Substitutions in a nanobody against an integron-associated effector binding protein

The starting design is a nanobody of 114 residues that sits across helices and loops of its target, an integron-associated effector binding protein domain-containing protein from Bacilli. The sequence shown may be just one domain of that protein. Every structure and binding change here is a computer prediction, not an experimental observation.

Target sequence: MKFSIMATERTNNFTDPAIQAKITGLWEKNSEAVKKAAEKGTVIACVYHEYESNYQGDYAVSLCFEETEQADFDTEKYTWKKYPIDRRDAQGILTTWRQIWSEEENQQLQRRYSFDFEQYAPDGEVTIFIAIAESDKEQLFS

Starting design: QVQLVESGGGLVQAEGSLRLSCLVSGDMFSLFTVGWYRQAPGKQREFVARISRTGSTDYADSVRGRFTISKDNSKKTLYLQMGSLQPEDTAVYYCRLSGPVDYWGQGTQVTVSS

A model of the two together, with the target as the first chain:
């Protein structure tokens, strides 16, 4: 799947008091384009990229639309772990990110930090996709 | 900026009915799932009902058959028709827009007396 950037913000999960306003602004300022994409059955993504470090550092978050030809992101280049969002959970997206961070801290998940994304499917389902690293294959033969 | 304002709460006798409304500002109302949650004193906030962008509905088992969720995209308004109310339905009711971040209203109190 290929995504093209519509708009971008730079933020931090823990130190930016404007993070909600920035993320809201990505969608509100581009709401006409979002409506048109949704009407066509286009997948919409929120892509997290250009990480300064890990989930504690600064990063870019971009509103993206599925494309067929040109791409800023290509999901076929990486391997993904999928985290479906429970839409009944009052804090489903946030709860899922906290679970991802916990798995990473407990070394149950090795993140690549290339890019990660929230996929907003036309049917209203939301899934977080985390780019994963292969098992540590350090030079055992060097 | 997205704002959600609930109304229609109040005091009602058991077996009574209420209709809650939630007015949502901005263009995101028709794009995302909207729903109702409630929080009784000393409890965690719990799911009540949701309606997807395409009109698919889902209900908590405790309210299925008694409550009906609906929306009007042109008025950007979410509704909850509550029937056969019981004292256990007493809570603050919150509307939610389930977007890229969660948007919540301030809540409206529903009190069901026996």
């Amino acid at each position: 799947m290929k995504f093209s950037i519509m708009a971008t913000e730079r933020t931090n999960n823990f130190t930016d008091p404007a993070i909600q306003a920035k993320i809201t602004g990505l969608w509100e300022k581009n709401s006409e384009a979002v409506k048109k994409a949704a009407e066509k059955g286009t997948v919409i993504a929120c892509v997290y990229h250009e990480y300064e470090s890990n989930y504690q550092g600064d990063y870019a978050v971009s509103l993206c639309f599925e494309e067929t030809e040109q791409a800023d992101f290509d999901t076929e280049k990486y391997t993904w772990k999928k985290y479906p969002i429970d839409r009944r959970d009052a804090q489903g997206i946030l709860t899922t990110w906290r679970q991802i961070w916990s798995e990473e801290e407990n070394q149950q998940l090795q993140r690549r930090y290339s890019f990660d994304f929230e996929q907003y499917a036309p049917d209203g389902e939301v899934t977080i996709f985390i780019a994963i690293a292969e098992s540590d294959k350090e030079q055992l033969f060097s | 900026q997205v704002q959600l304002v609930e109304s229609g709460g109040g005091l009602v006798q058991a077996e009574g009915s209420l209709r809650l409304s939630c007015l949502v500002s901005g263009d995101m109302f028709s794009l995302f799932t909207v729903g109702w949650y409630r929080q009784a004193p000393g409890k965690q906030r719990e799911f009540v009902a949701r309606i997807s962008r395409t009109g698919s509905t889902d209900y908590a088992d405790s309210v299925r058959g008694r409550f009906t969720i609906s929306k009007d995209n042109s008025k950007k308004t979410l509704y909850l028709q509550m029937g056969s109310l019981q004292p256990e339905d007493t809570a603050v009711y919150y509307c939610r827009l389930s977007g890229p971040v969660d948007y919540w209203g301030q809540g409206t109190q529903v009190t069901v007396s026996s």

Residues are numbered sequentially along each chain, not by an antibody scheme. The binder's CDR1 and CDR3 loops lie against a helical surface that includes target I23, T24, W27, S31, V34 and K35. CDR2 and nearby framework residues meet the target loop from R87 to A90, and CDR2 also reaches target P122. Each variant is built on the running best, initially this design, and compared with it.

Problem. Binder L31, in CDR1, rests against target V34 and K35. If L31N were made, would predicted binding suffer?

Solution. Yes, it would suffer, and the variant has no reliable modelled placement on the target. Asparagine is close to leucine in size but polar, so it probably makes a poor partner for valine and the hydrocarbon stem of lysine. The starting design remains the running best.

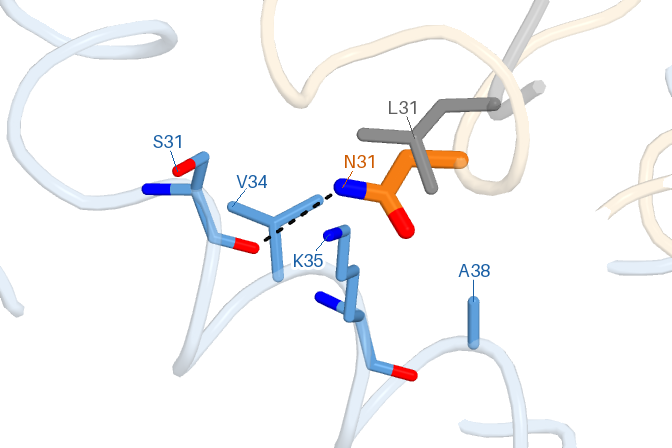
L31N is shown near target S31, V34, K35 and A38, with the old side chain gray, the new one orange and target residues blue. Each close-up shows one of several predicted models, with close polar atoms joined by dashes; only those that persist from model to model count as bonds in the text.

Problem. Binder D27, in CDR1, lies against target S31 and K35, with a hydrogen bond to the first and a salt bridge to the second. Gain, loss or no change from D27Y?

Solution. A predicted loss, and the substitution is dropped. How the variant would sit is uncertain. Tyrosine removes the charge and adds a bulky ring that may not fit beside the helix, but without a dependable structure the cause stays open.

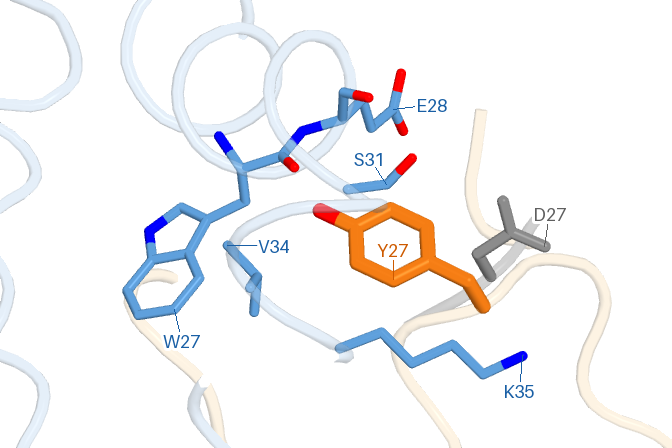
D27Y is shown with target W27, E28, S31, V34 and K35.

Problem. Beside binder L31 and its contacts with target V34 and K35, binder F32 leans on target W27 and Y120. Is predicted binding gained or reduced with L31Y+F32Q?

Solution. Reduced, with no trustworthy arrangement of the complex. Tyrosine may be too large at 31, and glutamine gives up a ring that suits two aromatic partners. Either substitution could be responsible, and neither is kept.

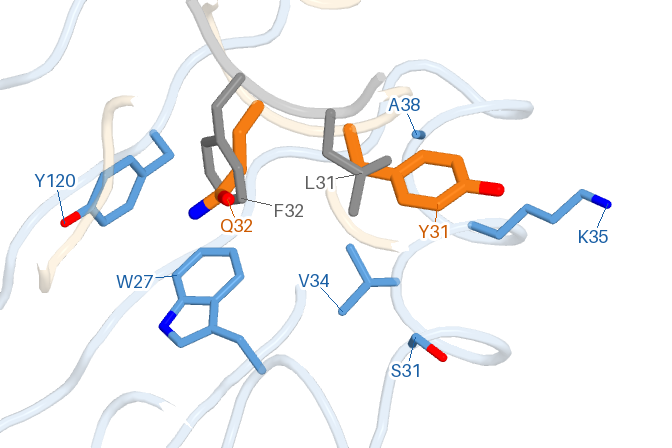
L31Y+F32Q is shown with target W27, S31, V34, K35, A38 and Y120.

Problem. Binder R50, in CDR2, touches target R87, placing two positive charges close together. Would the R50Y variant bind better or worse than the running best?

Solution. Far better, by prediction. Y50 still lies against R87, and the likely benefit is that a neutral ring keeps the contact without the repulsion.

Other contacts shift too. Binder T54 meets target D123, binder V101 meets target T24, and binder Y103 hydrogen-bonds to target E28. Binder V2 loses its backbone hydrogen bond to E28, binder P100 leaves target I23, and binder D27 gives up its salt bridge, which suggests that the bridge is dispensable. R50Y is carried forward.

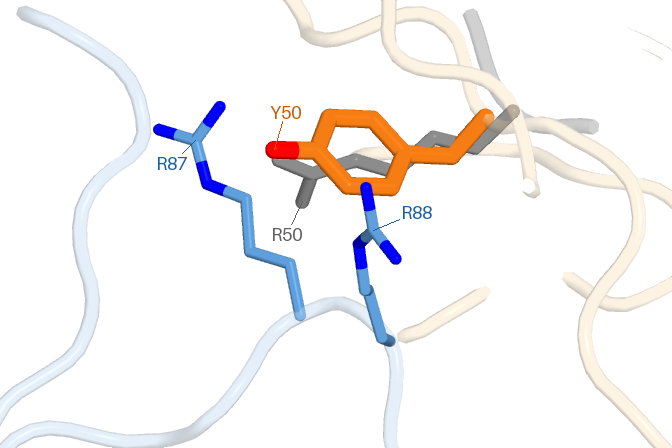
R50Y is shown with target R87 and R88.

Problem. Binder R96, in CDR3, touches target A90 and hydrogen-bonds to the backbone of target D89 and A90. Would R96Q make the binder better?

Solution. Probably not; predicted binding looks unchanged. Q96 keeps the contact and hydrogen bond with A90 but not the bond to D89. Elsewhere the D27 salt bridge returns, while binder Y37 loses its hydrogen bond to the backbone of target R87. A neutral hydrogen-bond donor seems sufficient at 96, but the running best keeps its arginine.

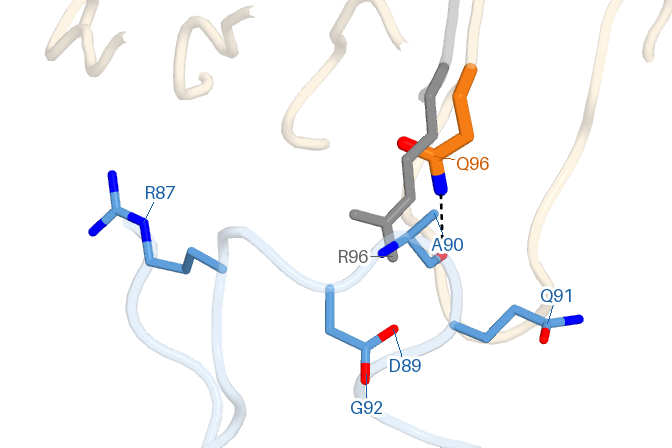
R96Q is shown with target R87, D89, A90, Q91 and G92.

Problem. The binder's own V34, in CDR1, has no consistent contact with the target, while binder Y50 rests on target R87. What verdict would you give V34M+Y50R for binding?

Solution. Strongly unfavourable; predicted binding falls a long way, and the modelled placement becomes unreliable. Restoring arginine presumably restores the repulsion with R87. The longer methionine might also disturb the binder's shape, but it is never tried alone. Both are discarded.

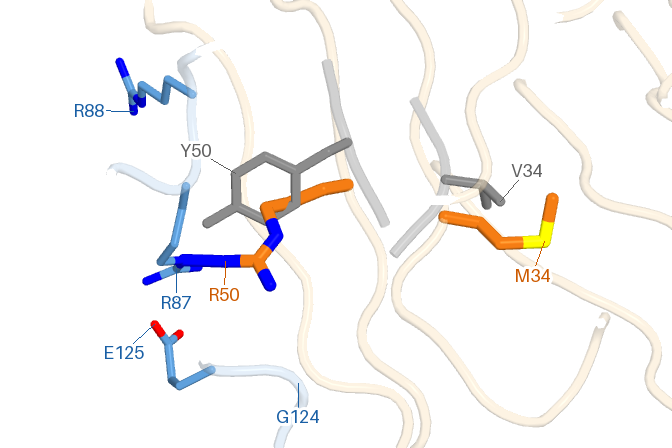
V34M+Y50R is shown with target R87, R88, G124 and E125.

Problem. In CDR2, binder R53 touches target P122 and hydrogen-bonds to its backbone, and binder T54 touches target D123. If R53L+T54I were made, would predicted binding suffer?

Solution. No, it would improve. L53 lies against target D123 and G124, and I54 keeps the contact with D123. Binder P100 regains target I23 and binder Y103 hydrogen-bonds to target T24, while binder D27 loses its hydrogen bond to target S31. Compact nonpolar side chains may settle against this loop more easily, though this variant cannot say which substitution matters. Both enter the running best.

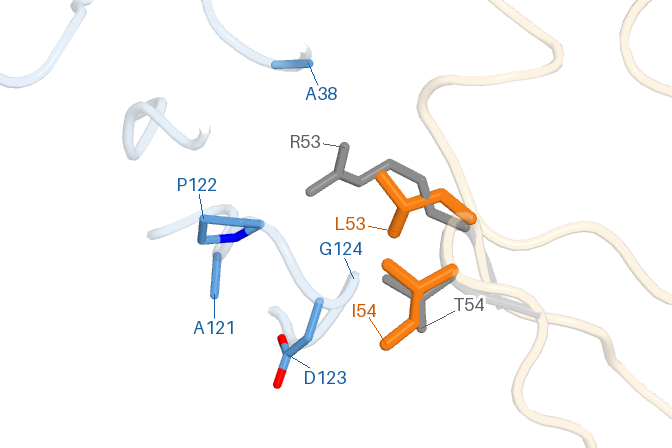
R53L+T54I is shown with target A38, A121, P122, D123 and G124.

Problem. Binder I54 now sits against target D123. Gain, loss or no change from I54T?

Solution. Essentially no change is predicted. T54 also touches D123, although binder L53 loses its contact with that residue. Since threonine serves about as well as isoleucine, the preceding gain probably comes mainly from R53L. The running best retains I54.

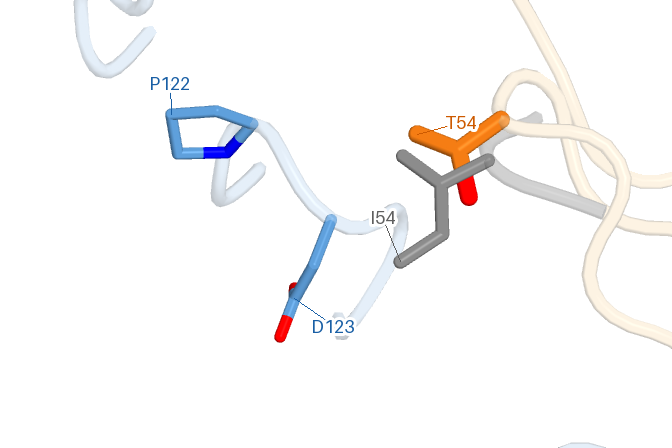
I54T is shown with target P122 and D123.

Problem. Binder D102, in CDR3, only grazes target A90 and Q91. Is predicted binding gained or reduced with D102W?

Solution. Greatly reduced. W102 merely brushes Q91, and several other contacts go: binder Y37 and R96 lose hydrogen bonds to the backbone of target R88 and D89, respectively, and binder V101 leaves target I23. The large ring probably unsettles its surroundings without finding a useful surface of its own. D102 stays.

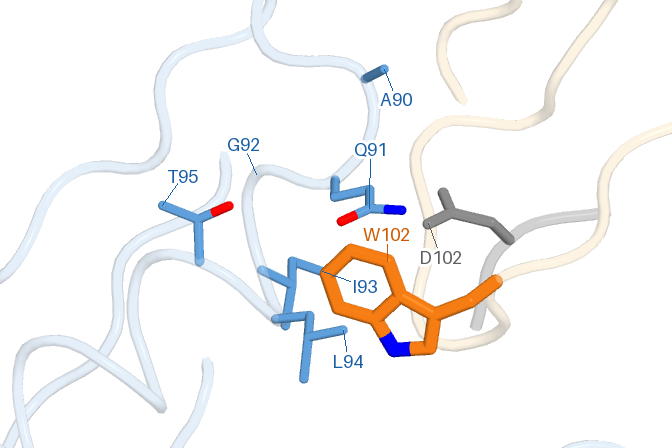
D102W is shown with target A90, Q91, G92, I93, L94 and T95.

Problem. Binder P100, in CDR3, nestles against target I23 and W27. Would the P100R variant bind better or worse than the running best?

Solution. Far worse, by prediction. R100 keeps I23, hydrogen-bonds to target Y48 and forms a salt bridge with target E118, and binder Y50 gains a hydrogen bond to target R87. However, position 100 no longer touches W27, binder F32 leaves target Y120, and binder Y37 loses its bond to the target R88 backbone. The new polar contacts apparently cannot make up for proline's compact fit or its stiffening of the loop. P100 is retained.

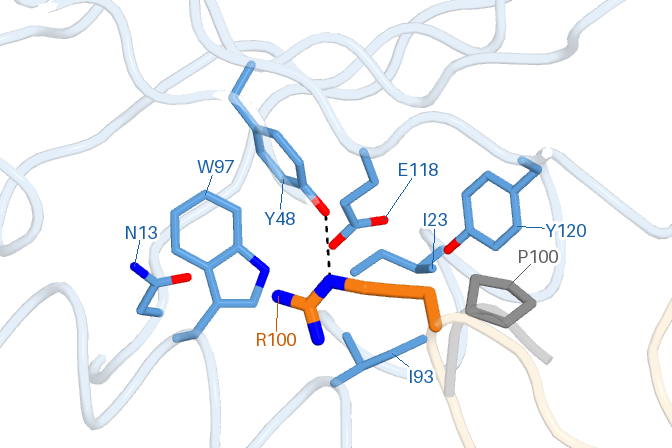
P100R is shown with target N13, I23, Y48, I93, W97, E118 and Y120.

Problem. The ring of binder F32 contacts target W27 and Y120. Would F32Y make the binder better?

Solution. Probably not; it looks far worse in the prediction. Y32 has only a glancing contact with W27 and none with Y120, which binder P100 touches instead. Binder Y37 moves its hydrogen bond from the backbone of target R88 to that of R87, and binder Y103 no longer rests on target T24. The added hydroxyl may lack room or a polar partner, forcing the interface to shift. The running best keeps F32.

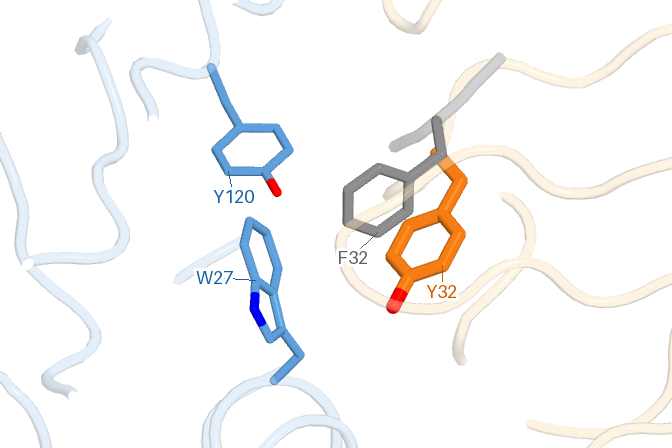
F32Y is shown with target W27 and Y120.

Problem. Binder Y50 lies alongside target R87. What verdict would you give Y50H for binding?

Solution. Neutral; predicted binding is about flat. H50 keeps the contact with R87, and the only contact lost is that of binder L53 with target D123. Histidine is also aromatic and mostly uncharged at neutral pH, which fits the idea that this position needs above all to avoid a positive charge. Y50 remains in place.

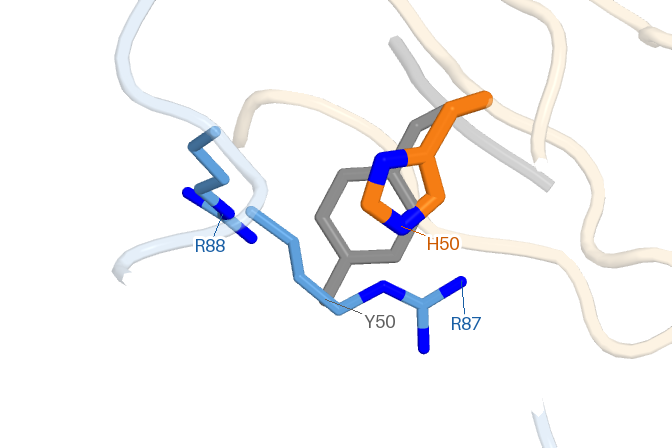
Y50H is shown with target R87 and R88.

Problem. Binder P100 has target I23 and W27 as its partners. If P100Y were made, would predicted binding suffer?

Solution. Yes, severely. Y100 touches both and adds target T24, but binder V101 loses target I23, binder L53 loses target D123, and binder Y37 loses its bond to the target R88 backbone. As with arginine, a larger residue makes more local contacts at the expense of others. Proline's size or rigidity seems to matter, and it stays.

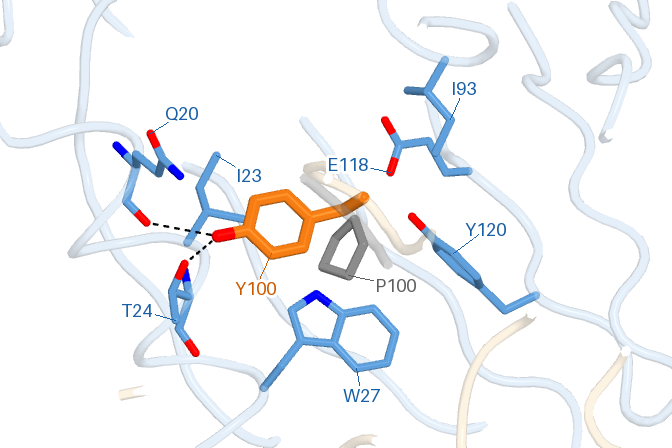
P100Y is shown with target Q20, I23, T24, W27, I93, E118 and Y120.

Problem. Binder V101, in CDR3, touches target Q20 and I23. Gain, loss or no change from V101I?

Solution. A predicted gain. I101 rests on Q20 but no longer on I23, and binder L31 picks up target S31. The extra carbon may improve the fit against the helix, although the contacts do not clearly explain the benefit. V101I joins the running best.

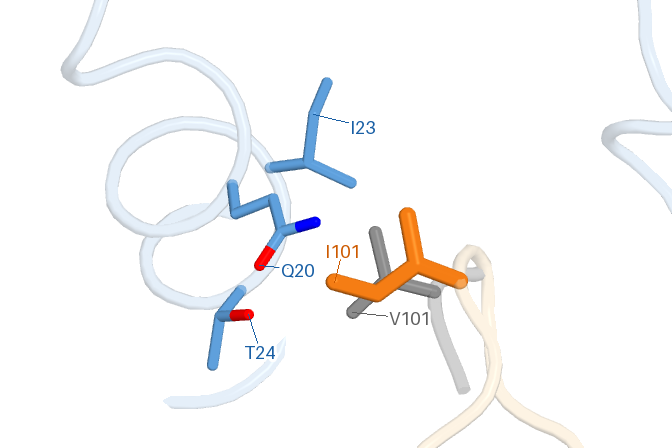
V101I is shown with target Q20, I23 and T24.

Problem. Binder L31 now touches target S31, V34 and K35. Is predicted binding gained or reduced with L31G?

Solution. Sharply reduced, and no dependable position on the target emerges. Glycine removes the side chain and may loosen CDR1. Together with the asparagine and tyrosine-containing variants, this suggests a need for a medium-sized nonpolar residue. L31 is kept.

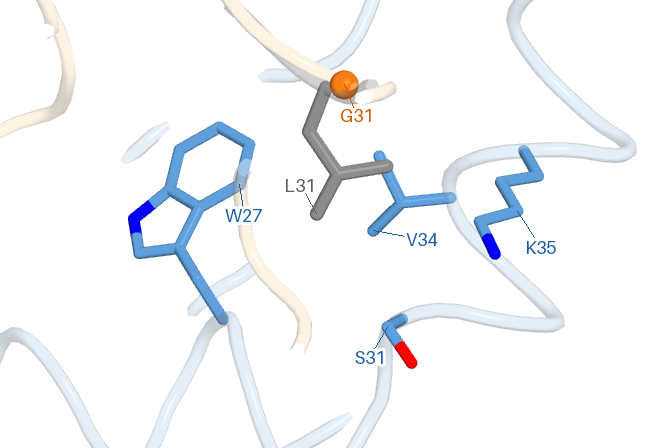
L31G is shown with target W27, S31, V34 and K35, the variant being laid onto the earlier design's pose.

The best design overall is the starting nanobody with R50Y+R53L+T54I+V101I. It is predicted to bind far better than the start, and its interface is modelled with confidence.

Final design: QVQLVESGGGLVQAEGSLRLSCLVSGDMFSLFTVGWYRQAPGKQREFVAYISLIGSTDYADSVRGRFTISKDNSKKTLYLQMGSLQPEDTAVYYCRLSGPIDYWGQGTQVTVSS

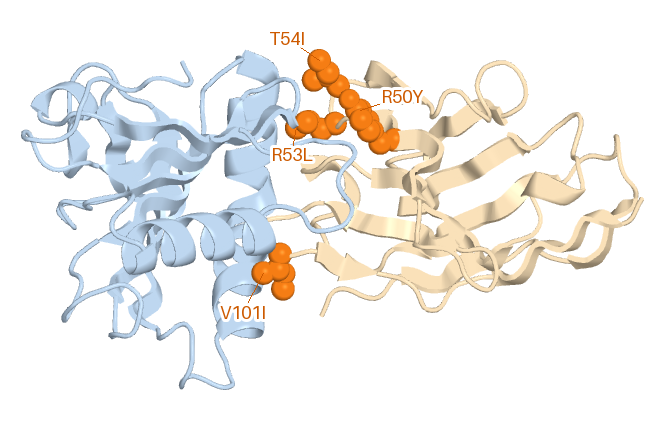
The whole final complex is shown with the target pale blue, the binder pale orange and the side chains that differ from the start as orange spheres.

On the target's helical surface, the predictions favor closely fitting nonpolar side chains: binder L31 against target S31, V34 and K35, binder F32 against target W27 and Y120, binder P100 against target I23 and W27, and binder I101 against target Q20. Binder M28 and Y103 add contacts there but are never varied.

At the target's R87 to A90 loop, they favor an uncharged ring, tyrosine or histidine, at binder position 50, and accept arginine or glutamine as a hydrogen-bond donor at 96. Binder Y37, F47, D58, Y59 and W104 also hold this loop in the model, with D58 forming a salt bridge to target R88, though none is tested. Near target D123, leucine seems preferable to arginine at binder position 53, despite having no steady contact in the final model, and 54 takes isoleucine or threonine.

The predictions argue against a positive charge at binder position 50, a polar or missing side chain at 31, an added hydroxyl at 32, and bulky replacements at 27, 100 or 102. Extra hydrogen bonds and salt bridges do not appear to pay when they disturb the fit of the rest of the interface.